# Tuning a minibinder against a pyruvate/ketoisovalerate oxidoreductase domain

The starting design was a 65-residue minibinder that lay along an exposed strand of its target, a pyruvate/ketoisovalerate oxidoreductase catalytic domain-containing protein. Every structure here was predicted, and every change in binding came from a model's scoring of those interfaces, with nothing measured.

Target sequence: MPGKEFSVYLSGVGGQGLVLLSNVIGSACASAGIRAITGEQHGLSQRSGSINIHLRIGEQVRSPLIPIGGADALLALEALEALRYIEYLRPGGVVVMNTRIQHPVTETKAHMADKAARYMSAEDVKARLSQVTDKIAAVDALEIARRAGNPLTENIVMLGALATLEDFPVPEDALKQSVAENVPRKAVEVNLKAFDLGQAAAHDFLCNLVKCRKYSPG

Starting binder sequence: MIKKLKFKLFGVKMSVDEAKEFALDIFSLYAGEDVEISVELPEDNVKVIVRREGDEATMEVFQNN

Predicted structure:
């Protein structure tokens, strides 16, 4: 029988932050003797700058892409991406979303021409996601990254939030070691702080809804 | 513009021949499509690229070191 699988749909906008995050998780898996596959699809999208990475942890992958309804967790570094890709989340799956919202540049003509047009807030997004799952951690990762000392650690804040899930099969110490190995030497301390703060931010919310790892002061 | 799929395999020990077969298995899922499949094994410094463009299909294998 195949071993246990855990699939994470990683979504966001912008540059290298999501790819770095997927590499951190993949390298942590390797160092812990856990098999993982990341899959990145490039092509024309409706939204410029959207980045999506399929992360599958476990041994039995015939297709390295996550099927519709196949993700155990949806990790969204931008809130609208969580809503856009919610169809990938399995019934009973967990959404870990950043509350940051960035509007697509290619659609700003309509919004500039009609200043009364309404953009969704993070609370609007959460309300719609709640129609699919009640297991939602909405983390203000940018503000938490600023408290850690560097807004560029926003992605690692979200990694800490994801790591709160007990069912996420990557050991916390392997994740932290991988963070330290994959960021610049000068940024190790601030990224590890961002990880811990993200974990703490998700703890009380997620631990009422799902099994979570106990927070360990480090 | 050709569709590109990039895969990285972690915690997996594969020979170059096994990596080629993995890449070809994925490639077969996109039969008839113009596609580029890139498979990397970062721990082994191996990369395999399989590409279909029109009637031509090619495979390239890269080993660093």

The binder's first strand ran antiparallel to the target's, with backbone hydrogen bonds from Lys4, Lys6, Lys8 and Phe10 to target His42, Glu40, Thr38 and Ala36, respectively. On one face, Lys8 hydrogen-bonded to target Asn23 and Phe10 rested against the same target helix. On the other, Phe7 met target Gly39, Pro64 and Leu65, and Leu9 met target Ile37. Around the edges, binder Val12, Ile26 and Glu43 touched target Arg35, Pro64 and Ala30, respectively.

## Trial 1

The first substitution was tyrosine in place of Phe10, which lay against target Gly26, Ser27 and Ala36. Predicted binding was essentially unchanged, and the starting design remained the incumbent. Tyrosine kept those contacts and added target Ala30, so the site seemed to accept a hydroxyl without rewarding it.

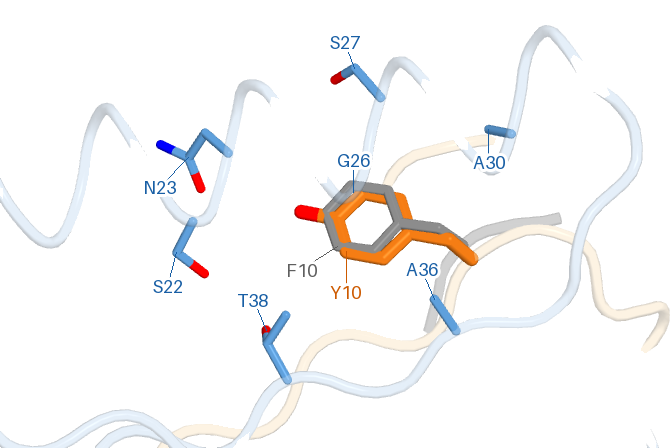
Tyrosine (orange) in place of binder Phe10 (gray), with target residues including Gly26, Ser27, Ala30 and Ala36 in blue. In every panel, a dashed line is a polar contact in that particular model; some don't hold up in repeat predictions, and the text doesn't count them.

## Trial 2

Leucine went in place of both Lys3 and Lys8, and methionine in place of Phe10. Lys3 had only grazed target Gln41 and His42, whereas Lys8 had bonded to target Asn23 and Phe10 had covered the helix nearby. Predicted binding was far weaker. The variant could not be placed reliably on the target. Losing the lysine's hydrogen bond or the flat ring could have been responsible, but their effects were not separated.

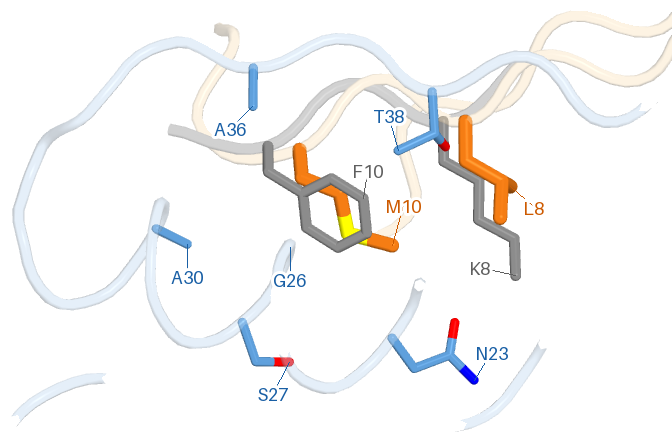
Methionine in place of Phe10 and leucine in place of Lys8, with target Asn23, Gly26, Ala36 and Thr38.

## Trial 3

This trial put arginine in place of Lys4, isoleucine in place of Leu5 and aspartate in place of Glu43. Lys4 had paired with target His42, Leu5 had brushed target Glu40, Gln41 and Leu65, and Glu43 had touched target Ala30. By the score, the result was far inferior. No dependable arrangement emerged, and the old contacts did not explain why such conservative changes cost so much.

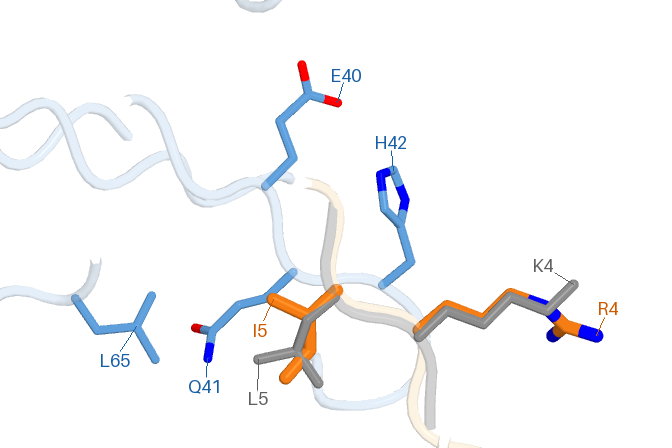
Arginine in place of Lys4 and isoleucine in place of Leu5, with target Glu40, Gln41, His42 and Leu65.

## Trial 4

Tyrosine in place of Phe10 returned, now with phenylalanine in place of both Leu5 and Tyr30, each of which had skimmed target Leu65. The variant was about level with the incumbent by the score and was not kept. Phe5 settled against target Gln41, Phe30 against target Leu65, and Tyr10 again reached target Ala30. Extra contact at these margins apparently counted for little.

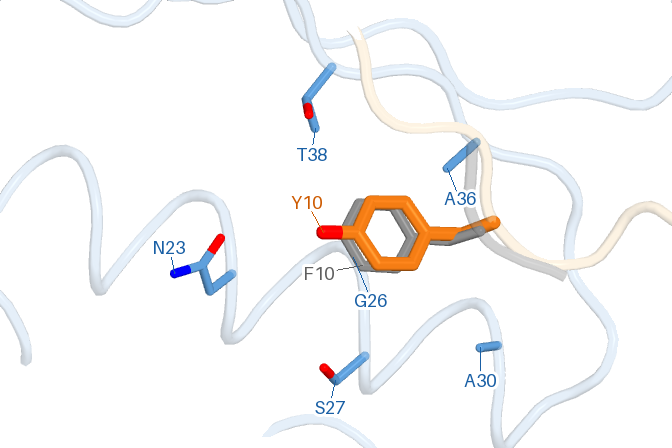
Tyrosine in place of Phe10, with target Gly26, Ser27, Ala30 and Ala36.

## Trial 5

Next came arginine in place of Lys4, glutamate in place of Gly11 and lysine in place of Glu21. Lys4 had paired with target His42, Gly11 had sat loosely by target Ala30, Ile34 and Arg35, and Glu21 had made no lasting contact. Predicted binding came out weaker. Glu11 packed against target Ala30, Gly33 and Ile34, and Lys21 stayed off the interface, but Arg4 lost the backbone bond and Phe10 lost target Ser27. Fraying at the strand's end may have outweighed the new packing.

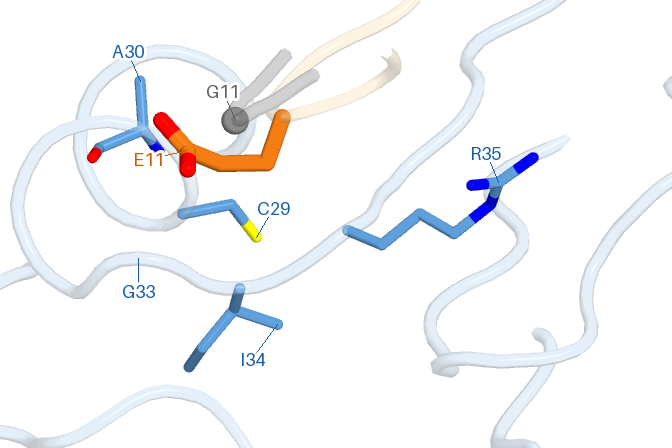
Glutamate in place of Gly11, with target Ala30, Gly33, Ile34 and Arg35.

## Trial 6

In the binder's helix, glutamate went in place of Ile26, which had leaned on target Pro64. Predicted binding was stronger, and this design became the incumbent. Glu26 still touched the proline, and binder Lys6 gained packing against target Glu40. Glutamate's methylenes can meet a proline while its carboxylate stays in water, which may have suited a partly exposed site. Attraction to target Arg62 was also conceivable, though no salt bridge appeared.

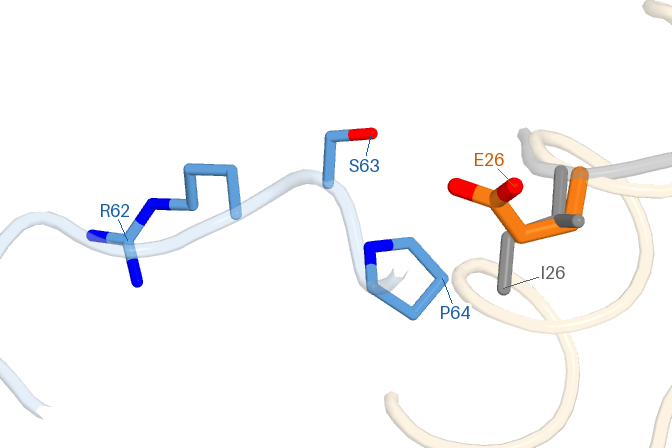
Glutamate in place of Ile26, with target Arg62, Ser63 and Pro64.

## Trial 7

Histidine in place of Lys4, the backbone partner of target His42, was combined with arginine in place of Glu43, which had touched target Ala30. Predicted binding hardly moved, so the incumbent stood. His4 preserved the pairing, showing that lysine was not required for it. Arg43 had no stable contact and binder Phe22 lost its packing on target Pro64, while Phe10 gained target Thr38, perhaps in compensation.

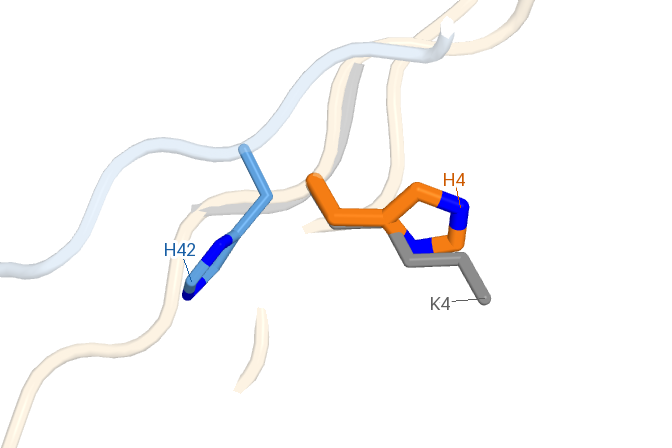
Histidine in place of Lys4, with target His42.

## Trial 8

Histidine went in place of both Ile2, which had only brushed target His42, and Lys8, which had bonded to target Asn23 and the backbone of target Thr38. The pair proved far inferior by the score, with no trustworthy model of the complex. Histidine is shorter than lysine and mostly neutral, so it may have failed to reach the asparagine, although a cost at binder position 2 could not be excluded.

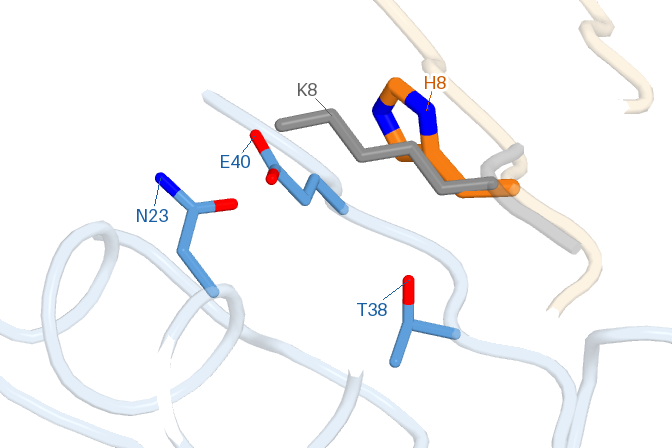
Histidine in place of Lys8, with target Asn23, Thr38 and Glu40.

## Trial 9

The lone substitution was leucine in place of Phe10, the ring over target Gly26, Ser27 and Ala36. Predicted binding became much weaker, and the binder's placement was uncertain. A glycine leaves a flat patch on a helix, which a ring can cover better than a branched side chain. That would explain why tyrosine had been tolerated here and leucine was not.

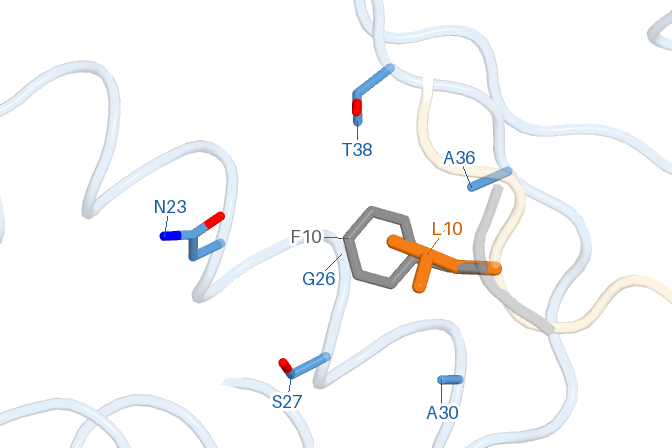
Leucine in place of Phe10, with target Gly26, Ser27, Ala30 and Ala36.

## Trial 10

Tyrosine went in place of both Phe10, on the target helix, and Phe22, which had rested on target Pro64. Superior by the score, this variant took over as the incumbent. Tyr22 hydrogen-bonded to the backbone of target Arg62, Tyr10 added target Ala30, and Phe7 lost target Leu65. Since Tyr10 alone had been neutral in the starting design, the new hydrogen bond was the likelier explanation, though Tyr22 was never introduced by itself.

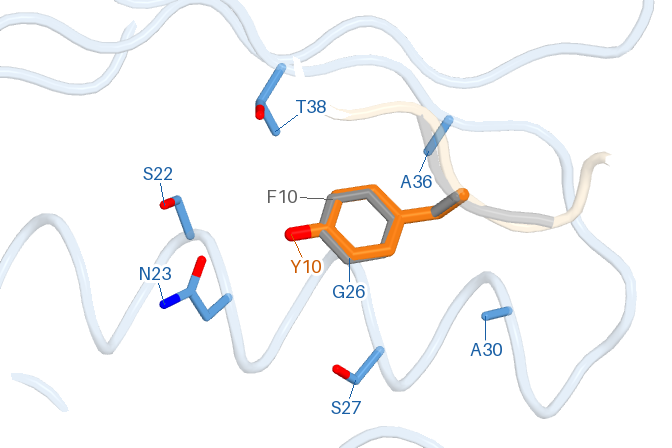
Tyrosine in place of Phe10, with target Asn23, Gly26, Ser27, Ala30 and Ala36.

## Trial 11

This trial combined asparagine in place of Leu5, tyrosine in place of Phe7 and asparagine in place of Gly11. In the incumbent, Leu5 lay against target Gln41, Phe7 against target Gly39 and Pro64, and Gly11 hardly engaged target Ala30, Ile34 and Arg35. The combination gave stronger predicted binding, and all three were carried forward.

Asn11 hydrogen-bonded to the backbone of target Cys29, Ala30 and Ile34 and packed against target Gly33 and Ile34. Tyr7 kept the old ring's contacts, Asn5 made only glancing ones, and Tyr10 gave up target Ser27 and Ala30. Where a helix ends, backbone groups are left without partners, and an amide can both donate and accept hydrogen bonds. Such capping plausibly helped, but it was not isolated from the other substitutions.

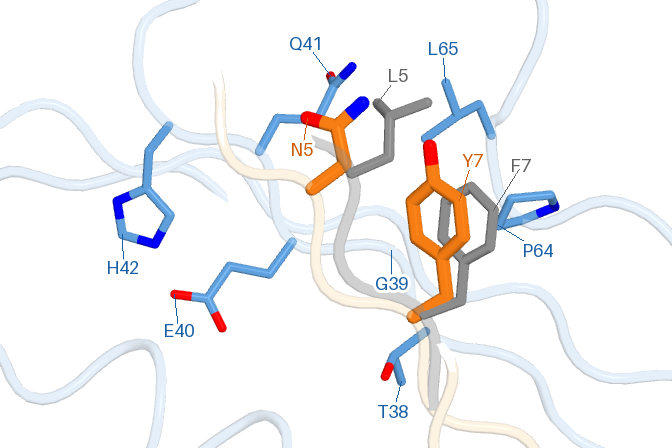
Tyrosine in place of Phe7 and asparagine in place of Leu5, with target Gly39, Glu40, Gln41 and Pro64.

## Trial 12

Lysine went in place of Tyr7, glycine in place of Leu9 and leucine in place of Glu26. Between them, the old residues had covered target Ile37, Gly39 and Pro64. Predicted binding was far weaker, and no convincing bound orientation was found. Removing the ring and the leucine probably stripped one face of the strand of its hydrophobic packing, and glycine may also have loosened the strand itself.

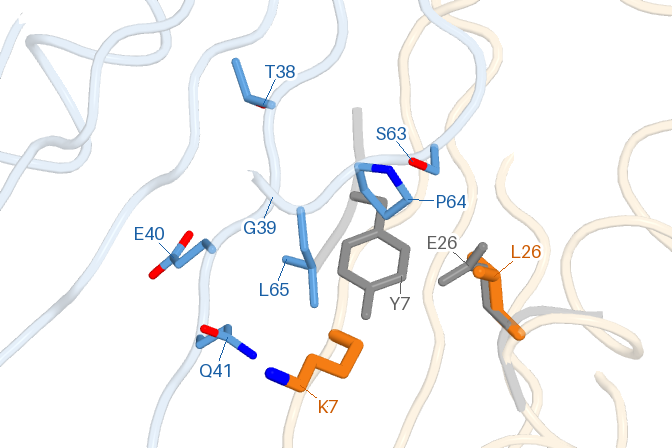
Lysine in place of Tyr7 and leucine in place of Glu26, laid onto the earlier design's pose, with target Gly39, Pro64 and Leu65.

## Trial 13

Aspartate in place of Asn11, which had capped the target helix, came with lysine in place of Glu43, a neighbor of target Ala30. The score put this design far below the incumbent. Asp11 formed a salt bridge with target Arg35 but lost the backbone bonds, Lys43 made no persistent contact, and Tyr10 regained target Ala30. A carboxylate cannot donate hydrogen bonds to carbonyls, so the salt bridge was probably a poor trade, though Lys43 may have contributed.

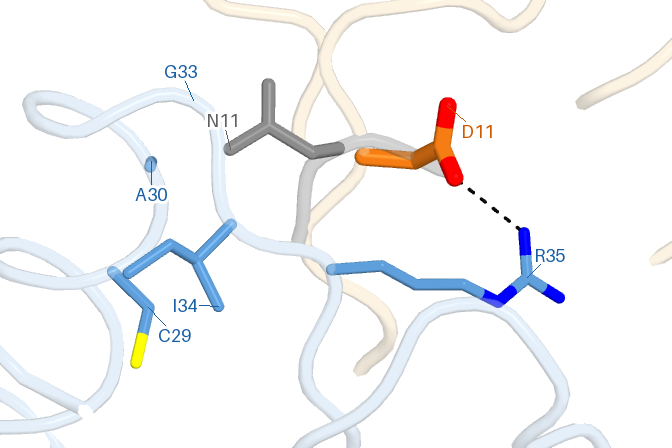
Aspartate in place of Asn11, with target Cys29, Ala30, Ile34 and Arg35.

## Trial 14

The strand received glycine in place of Tyr7, threonine in place of Lys8 and asparagine in place of Tyr10. Tyr7 had met target Gly39 and Pro64, Lys8 target Asn23 and Thr38, and Tyr10 target Gly26 and Ala36. Much weaker predicted binding followed, without a well-defined complex. With both rings and the lysine gone, the capacity for backbone pairing was apparently not enough.

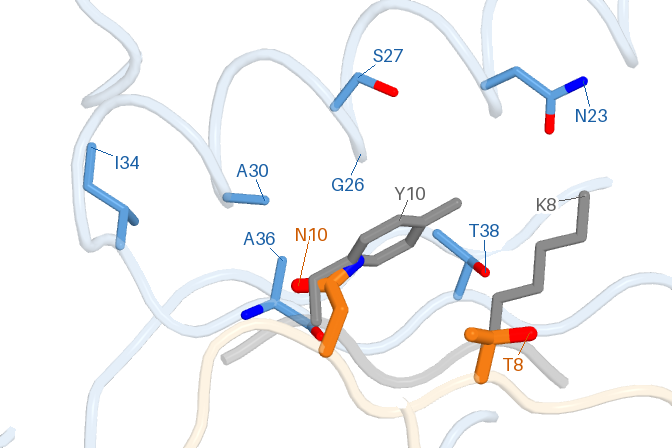
Asparagine in place of Tyr10 and threonine in place of Lys8, with target Asn23, Gly26, Ala36 and Thr38.

## Trial 15

Phenylalanine went in place of both Tyr7 and Tyr22, and glycine in place of Asn11. Tyr7 had lain on target Gly39 and Pro64, while the other two had bonded to target backbone. The variant was inferior by the score. Phe7 added target Leu65, Phe22 packed against target Ile37 and Pro64, and Tyr10 recovered target Ser27 and Ala30. However, the hydrogen bonds from binder positions 11 and 22 vanished, as did Lys6's packing on target Glu40. The added packing seemed worth less than those interactions.

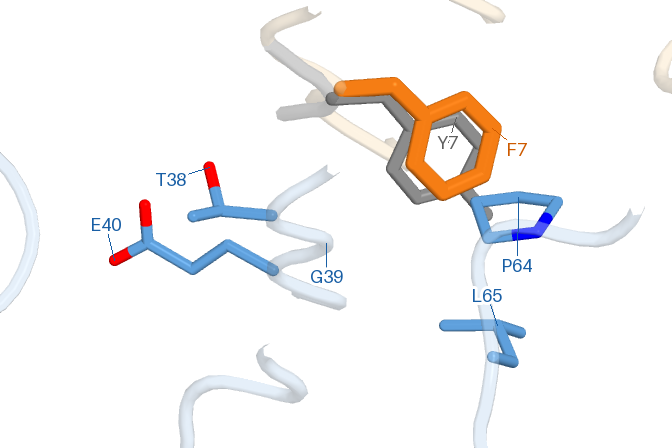
Phenylalanine in place of Tyr7, with target Gly39, Pro64 and Leu65.

## Trial 16

Threonine went in place of Tyr22, the hydrogen-bond partner of target Arg62's backbone. This single change made predicted binding far weaker. Thr22 made no consistent contact with the target. Threonine also carries a hydroxyl, but presumably lacked the length to deliver it and the ring surface to pack as phenylalanine had.

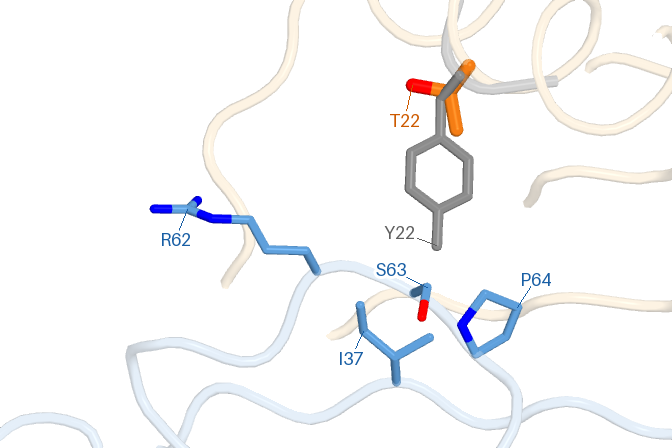
Threonine in place of Tyr22, with target Ile37, Arg62, Ser63 and Pro64.

## The resulting design

The best design was the incumbent from trial 11, far superior to the start by the score and with a confidently predicted interface. It carried the new residues Asn5, Tyr7, Tyr10, Asn11, Tyr22 and Glu26.

Final binder sequence: MIKKNKYKLYNVKMSVDEAKEYALDEFSLYAGEDVEISVELPEDNVKVIVRREGDEATMEVFQNN

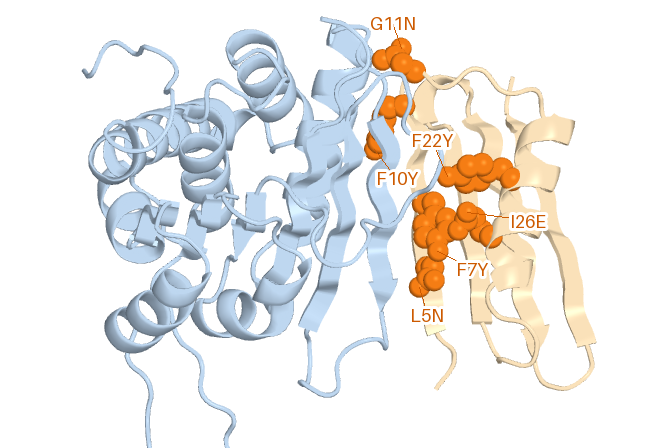
The whole final complex, with the target pale blue, the binder pale orange and the side chains that differ from the start as orange spheres.

## What the target wanted from a binder

The predictions favored a binder strand paired through positions 4, 6, 8 and 10 with the target strand from His42 to Ala36. They favored phenylalanine or tyrosine at binder position 10, over target Gly26, and at position 7, over target Gly39 and Pro64. Every incumbent also kept Lys8 for target Asn23 and Leu9 for target Ile37, although neither was varied alone.

Around that core, the preferred designs offered hydrogen bonds to exposed target backbone, from Asn11 to the helix end near target Ala30 and from Tyr22 to target Arg62. Glutamate was favored over isoleucine at binder position 26, beside target Pro64.

The predictions argued against leucine at binder position 10 and a short side chain such as threonine at 22. Less directly, because these came in combinations, they argued against removing the ring at 7, replacing Lys8 or Leu9, or putting arginine at 4 or an acid at 11. Extra packing or a new salt bridge did not improve predicted binding when hydrogen bonds to the target's backbone were lost in the exchange.